# Mutations of an antibody Fv against a bacterial putative transcriptional regulator

The target is a bacterial putative transcriptional regulator with C-terminal CBS domains.

Target sequence: MSIAFEKLKARLLANPKVKAEYDALAPEFEIAAELLRARLRAGLSQAELAARMGTSQSTIARLENGQTLPSTKTLLRFAEATGSKMHVRLSAA

Starting Fv, numbered sequentially within VH and VL: VH: QVQLQESGPGLVAPSQSLSITCTVSGFSLTSYAVNWVRQPPGKGLEWLGMIAYVGYTNYNSALKSRLSISKDNSKSQVFLKMNSLHTDDTARYYCARDLQGALGYWGQGTTVTVSS VL: DIVLTQSPASLSASVGETVTITCRASGNVLKNLAWYQQKQGKSPQLLVYYASSLFDGVPSRFSGSGSGTQYSLKINSLQPDDFGSYYCQHRGDDMTFGGGTKLEIK

Computed backbone of the complex, before any changes:
């Protein structure tokens, strides 16, 4: 469990301008946060993960910053390389 | 050259708190995570937790209520705090840096004895 | 969480022999398994990461293998310096270590 990451997120979102920008991109940021968490949990650098996935470090950086929306195939490869399991859930608003 | 070195109190009374400092060199705490691992005398290794470069922390779920890991990037120091000590917390305490998903670089460890 | 069971808990072997130490995981660890050597009074040292990748400077007589729930560390042509304790390690939600295998000279 990563309590510190959620505390960091809460501090940033206390700024109304940051929260407004975050809410507009929330799905992308939520995916990016999970990818970052998976890599950090696995103890891998961006370069080390990129090597396992057969891609570039800059691709990992863009995924983890929310700049690129990953395909399901990319999510599965990321999960495998980090020893994670992917579960997808769509909840009612 | 990657180096880690632990510094701790040696002897601590039960019910008190433990504070250990890991001083690192040869790498930046803004780029790499550091882990804490302990080893009771004559026993195996037990992971305590970690702090990543962005401040993400993760703790051994059995111990998390008593643990806090923090760092000071400018001093190249990582801090372990453990509250409510008992004699079972007697161990050699290590800090170690990640490499390829494993612990590639270890400090020499510091022994902490919890005794009245 | 994942429990790692090492076997044997201890073994005796002669210099020049080949030994294999096993690590069984309670669930699929997807090759996220490492091996460490610890000599008496010293810090653990990484031997193998990602199941089979040899850490730089580790002699090639060490090798790791396995997938899923079954992993092994093989040491060919044991040298006097190889005696000590060996631990496997997995990294999931928690990081966990096996109980260790003590390798003694016969």
């Amino acid at each position: 469990m990563s309590i510190a990451f959620e505390k960091l997120k809460a501090r940033l979102l206390a700024n109304p301008k940051v929260k407004a920008e975050y809410d507009a991109l929330a799905p992308e940021f939520e995916i990016a946060a999970e990818l970052l968490r998976a890599r950090l949990r696995a103890g891998l650098s961006q370069a080390e993960l990129a090597a396992r996935m057969g891609t570039s470090q800059s691709t990992i950086a863009r995924l983890e910053n929310g700049q690129t929306l990953p395909s399901t195939k990319t999510l599965l490869r990321f999960a495998e390389a980090t020893g994670s399991k992917m579960h997808v859930r769509l909840s009612a608003a | 050259q990657v180096q880690l070195q632990e510094s701790g109190p040696g002897l601590v009374a039960p019910s008190q708190s433990l504070s250990i400092t890991c001083t690192v060199s040869g790498f930046s705490l803004t780029s790499y995570a550091v882990n804490w691992v302990r080893q009771p005398p004559g026993k195996g290794l037990e992971w305590l937790g970690m702090i990543a470069y962005v401040g993400y922390t993760n703790y051994n779920s059995a111990l998390k209520s008593r643990l806090s890991i923090s760092k000071d990037n400018s001093k190249s120091q990582v801090f372990l705090k453990m509250n409510s000590l008992h004699t079972d917390d007697t161990a050699r305490y290590y800090c170690a840096r990640d490499l390829q998903g494993a612990l590639g670089y270890w400090g020499q460890g510091t022994t902490v004895t919890v005794s009245s | 969480d994942i429990v790692l069971t090492q076997s044997p808990a201890s073994l005796s072997a002669s210099v020049g022999e080949t030994v294999t130490i096993t690590c069984r995981a309670s669930g699929n660890v997807l090759k996220n398994l490492a091996w460490y050597q610890q000599k008496q009074g010293k810090s653990p040292q990484l031997l193998v990461y990602y199941a089979s990748s040899l850490f730089d400077g580790v002699p090639s007589r060490f090798s790791g293998s396995g997938s899923g729930t079954q992993y092994s560390l093989k040491i060919n042509s044991l040298q006097p310096d190889d005696f000590g304790s060996y631990y496997c390690q997995h990294r999931g939600d928690d990081m966990t270590f096996g109980g260790g295998t003590k390798l003694e000279i016969k």

None of these antibodies has been made or assayed; structures and binding effects alike are computed.

1. VH N58E + VL R91Y, placed in the starting template, is predicted to be very unfavorable to binding. VL R91 originally hydrogen-bonds to the backbone of target R41 and rests against target A42, while VH N58 has no stable partner. The mutant cannot be placed reliably on the target. Loss of the arginine's hydrogen bond is a plausible cause, but the two mutations are not separated.

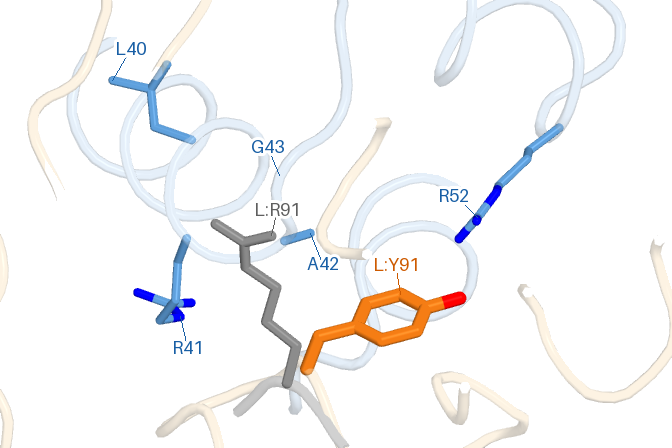
VL R91Y overlaid on the template pose near target R41, A42 and G43, with the old side chain gray, the new one orange and target residues blue. The close-ups each come from a single predicted structure, whose polar contacts are dashed; only those that persist from model to model count as bonds in the text.

2. The predicted effect of VH V54G on affinity is strongly detrimental. The valine only grazes target L40, yet the mutant has no well-defined binding mode. So slight a contact hardly explains this; glycine may make CDR-H2 too flexible.

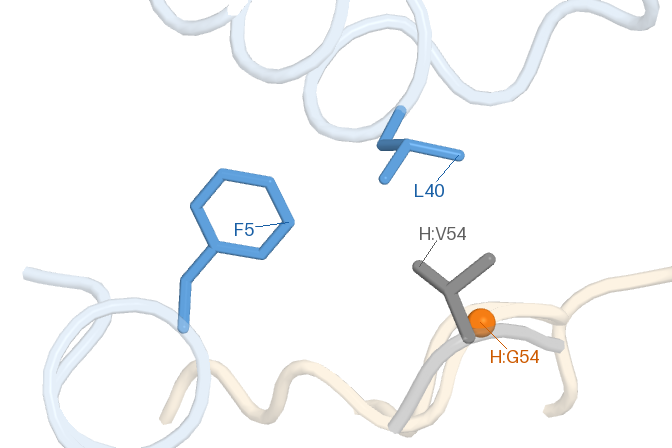
VH V54G overlaid on the template pose, with target F5 and L40.

3. Given VL D93E, binding is expected to be essentially unaltered. Both acidic side chains merely brush target R41, so the extra methylene appears to add nothing. The template keeps aspartate.

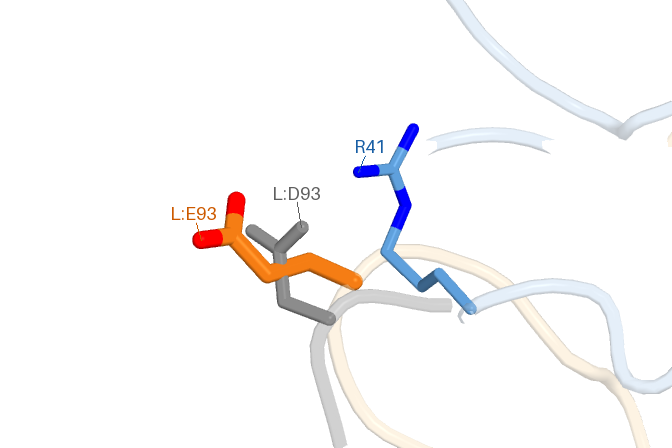
VL D93E with target R41.

4. Mutant VH Y53D shows enhanced predicted binding and becomes the template. The tyrosine hydrogen-bonds to target R39 and lies against target L40; aspartate instead forms a salt bridge with that arginine, and this charge pairing may underlie the gain. The pose also shifts: VH Y32 meets target S45, and the VH Q100 side chain hydrogen-bonds to target R52, which loses its contacts with VL N32 and VL Y50.

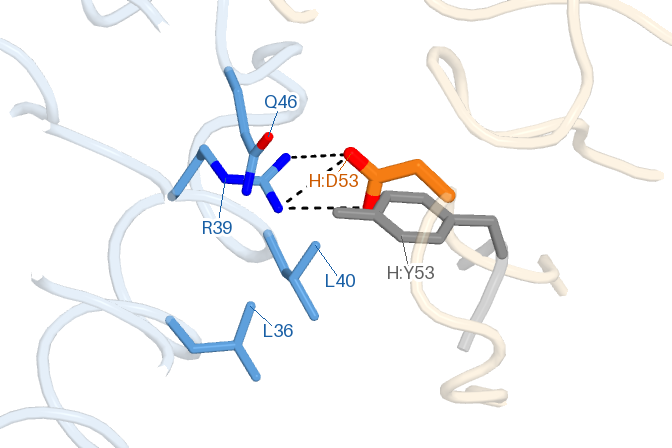
VH Y53D with target L36, R39, L40 and Q46.

5. For binding to the target, VH Q100H + VL L30H is computed to be beneficial, and both mutations are carried forward. At VH 100, the side-chain hydrogen bond moves from target R52 to target E48, and the backbone now bonds to both rather than to E48 alone. VL L30 scarcely reaches target G83, whereas histidine sits against target E80, plausibly a better neighbor for a polar ring. As the Fv shifts, VH V54 settles on target L40, and VH Y56 and VH N58 on target R41. The VH D53 salt bridge is lost, as are the contacts of VH Y32 with target S45 and VL R91 with target G43. Neither mutation can be credited alone.

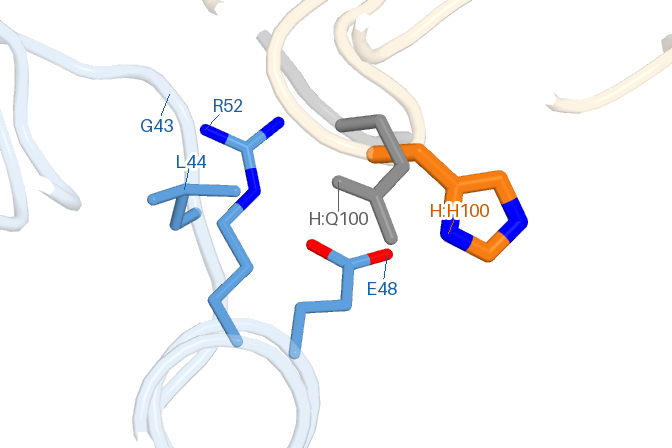
VH Q100H with target G43, L44, E48 and R52.

6. With VH G101V, modelled target engagement is greatly reduced relative to the template. This CDR-H3 glycine pairs with target G43 through a hydrogen bond between backbones, and the mutant finds no dependable pose. Such a close approach probably leaves no room for a branched side chain.

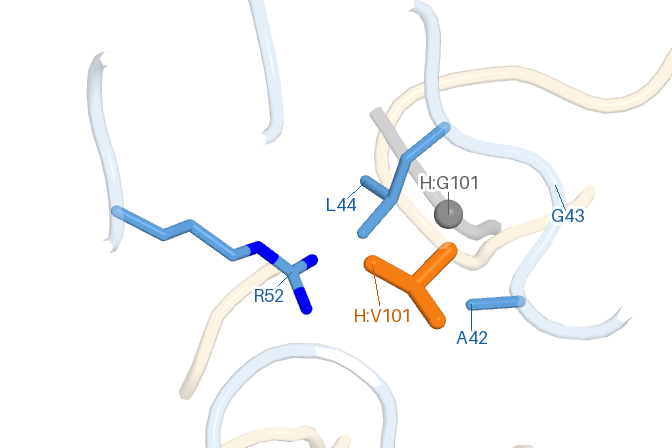
VH G101V superimposed on the template pose, with target A42, G43, L44 and R52.

7. VL Y50L, placed in the template, seems from the prediction to be very unfavorable to binding. The tyrosine lies against target R52 in the current template, and leucine does too, but the Fv moves. VH Y56 leaves target R37 and R41, and VH V54 slides from target L40 to L36. Renewed contacts of VH D53 with target R39 and VH Y32 with target S45 do not compensate. An aromatic ring against the arginine may help orient the Fv.

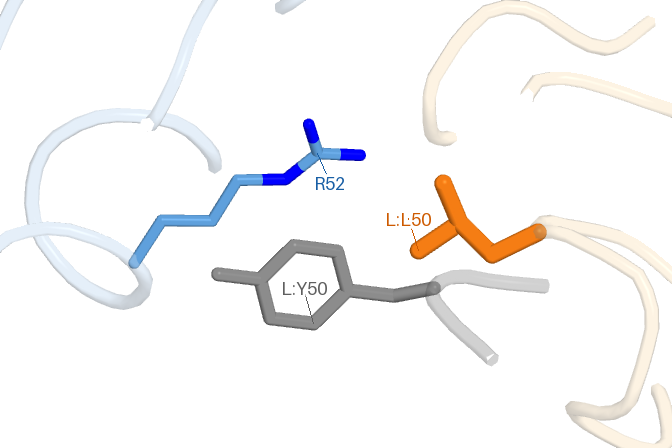
VL Y50L with target R52.

8. The expected effect of VH M50G + VH H100D on affinity is severely detrimental. VH M50 is in marginal contact with target L40, while VH H100 engages target E48 and R52; the mutant's placement is uncertain. Aspartate may be repelled by target E48, and removing methionine may leave a cavity, but their shares are unknown.

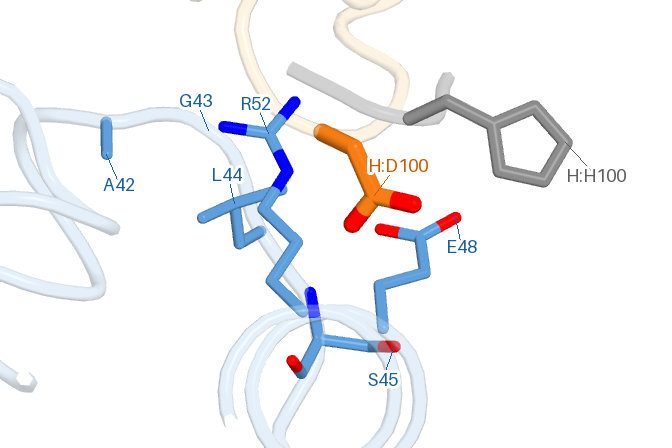
VH H100D overlaid on the template pose, with target L44, S45, E48 and R52.

9. Given VH D53E + VH H100N, binding is expected to stay about the same, and neither mutation is retained. VH D53 skims target L40, and glutamate only skims target R39 and L40. VH N100 keeps the backbone bonds to target E48 and R52 and the packing on E48. It lacks histidine's side-chain hydrogen bond, which suggests that this bond is dispensable.

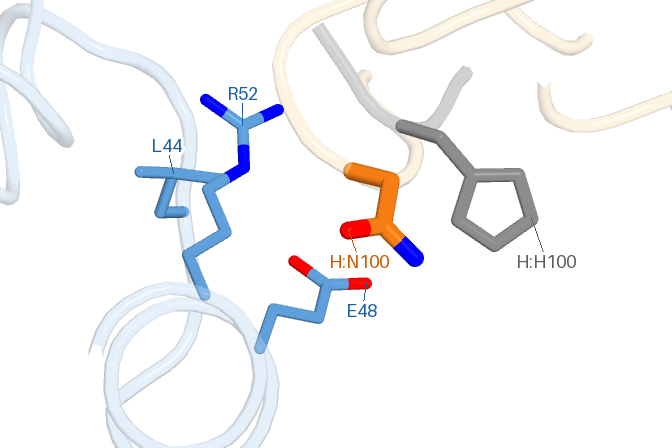
VH H100N with target L44, E48 and R52.

10. Mutant VL R91K shows sharply diminished predicted binding. Lysine still contacts target A42 but loses the hydrogen bonds to the backbone of target R41 and A42. VH H100 also loses its backbone bond and packing with target E48. Since charge is conserved, the site probably depends on the reach and multiple donors of arginine's guanidinium group.

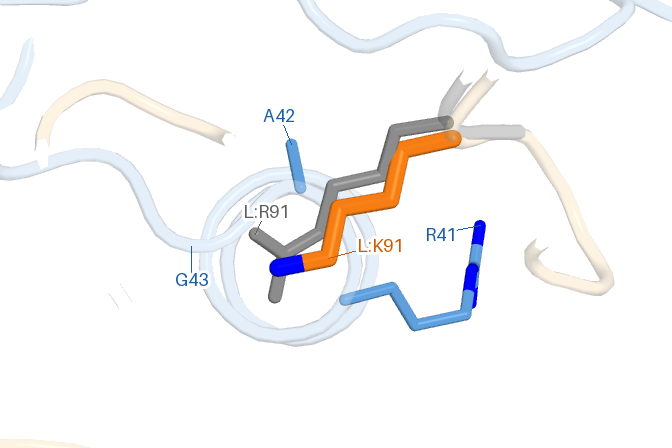
VL R91K with target R41, A42 and G43.

11. For binding to the target, VH Y56Q + VH G101L is predicted to be highly detrimental. In the template, VH Y56 spans target R37, L40 and R41, and VH G101 bonds to target G43; no convincing complex emerges for the mutant. Leucine may crowd the backbone, as proposed for valine, and losing the broad aromatic ring may add to the damage.

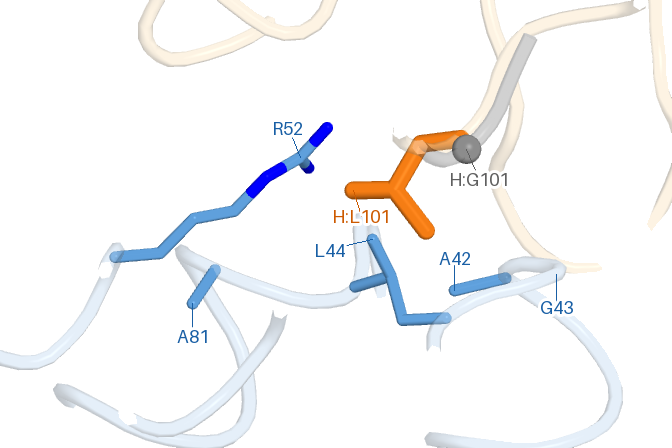
VH G101L superimposed on the template pose, with target A42, G43, L44, R52 and A81.

12. With VH L99D, modelled target engagement is improved relative to the template, and the mutation is kept. Both residues make only glancing contact with target E48. VH N58 leaves target R41, and VH H100 loses its side-chain hydrogen bond to target E48. These contacts do not explain the gain.

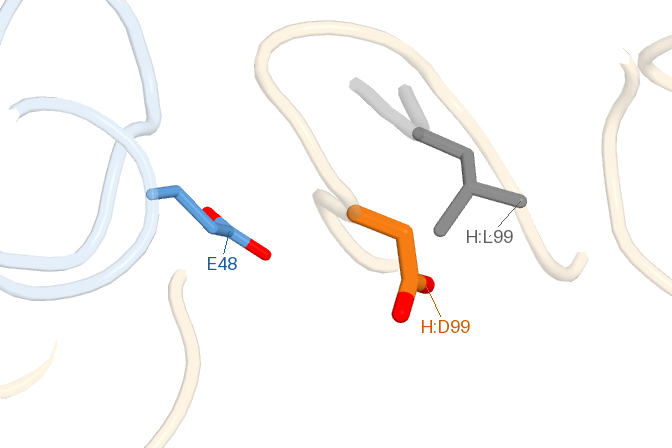
VH L99D with target E48.

13. VH V54W + VL D93V, placed in the template, is computed to be very unfavorable to binding. Here VH V54 rests on target L40 and VL D93 forms a salt bridge with target R41, whereas the mutant has no reliable orientation. Tryptophan may be too bulky, and valine cannot pair with a charge; either could be responsible.

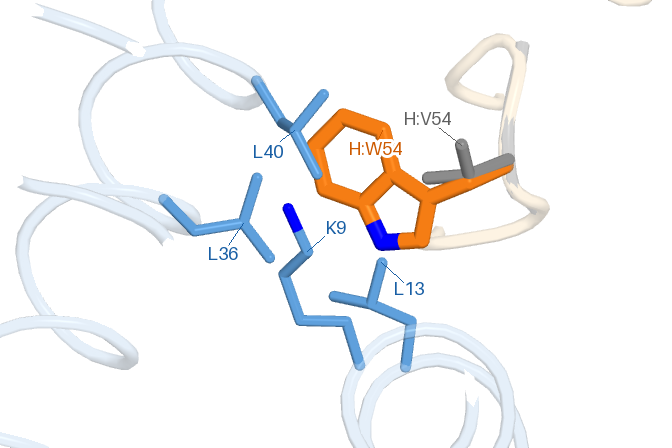
VH V54W overlaid on the template pose, with target K9, L13, L36 and L40.

14. The predicted effect of VL Y50G on affinity is strongly detrimental. The tyrosine's packing against target R52 disappears, and glycine makes no lasting contact. Together with VL Y50L, this suggests that the arginine is better served by a flat aromatic surface than by an aliphatic group or a gap.

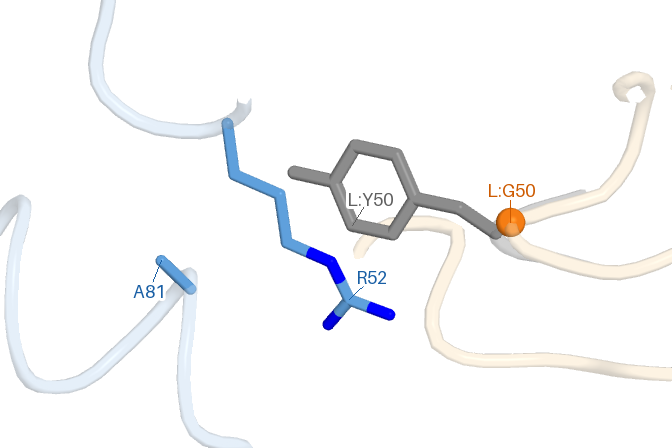
VL Y50G with target R52 and A81.

15. Given VL R91K, now alongside VH D99, binding is expected to be diminished. Lysine again stays against target A42 without bonding to the backbone of target R41 or A42. VH N58 regains its contact with target R41, and VH H100 keeps its hold on target E48, which may explain why the penalty is smaller than before.

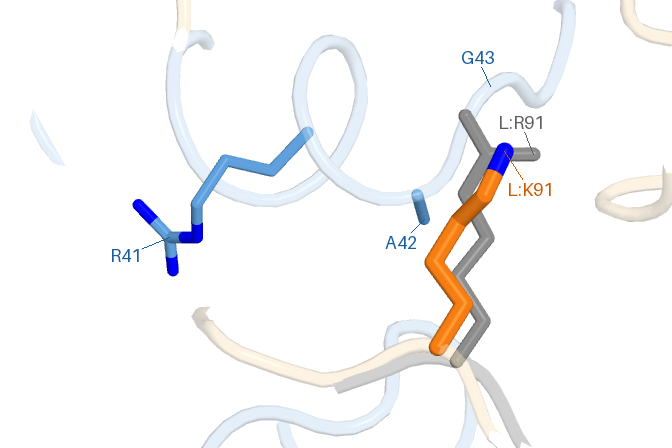
VL R91K beside target R41, A42 and G43.

The best design carries VH Y53D + VH L99D + VH Q100H + VL L30H and is predicted to bind far better than the starting Fv.

Its sequence: VH: QVQLQESGPGLVAPSQSLSITCTVSGFSLTSYAVNWVRQPPGKGLEWLGMIADVGYTNYNSALKSRLSISKDNSKSQVFLKMNSLHTDDTARYYCARDDHGALGYWGQGTTVTVSS VL: DIVLTQSPASLSASVGETVTITCRASGNVHKNLAWYQQKQGKSPQLLVYYASSLFDGVPSRFSGSGSGTQYSLKINSLQPDDFGSYYCQHRGDDMTFGGGTKLEIK

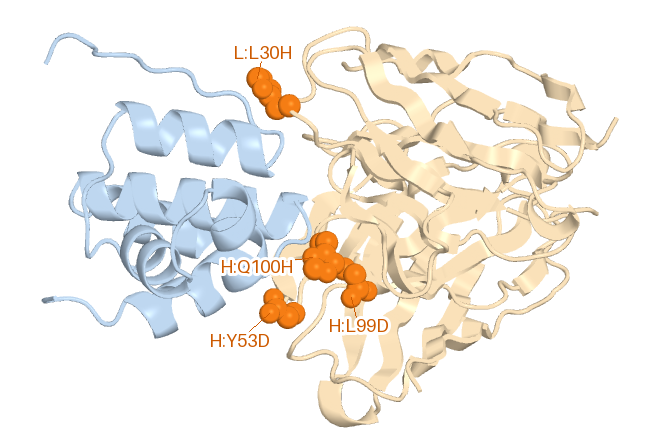
The final complex, with the target pale blue, the Fv pale orange and side chains that differ from the start as orange spheres.

The predictions favor a binder that hydrogen-bonds to the target backbone from R41 to G43, using arginine at VL 91 and glycine at VH 101. On one side, VH A52, VH V54 and the aromatic VH Y56 cover target L40, while the acidic VL D93 pairs with target R41. On the other, VL Y50 lies against target R52, VL H30 meets target E80, and the VH 100 backbone bonds to target E48 and R52, with either histidine or asparagine. Aspartate is favored at VH 53 and VH 99, although the final contacts do not show why. The predictions argue against lysine at VL 91, bulk at VH 101, glycine at VH 54 and loss of the ring at VL 50.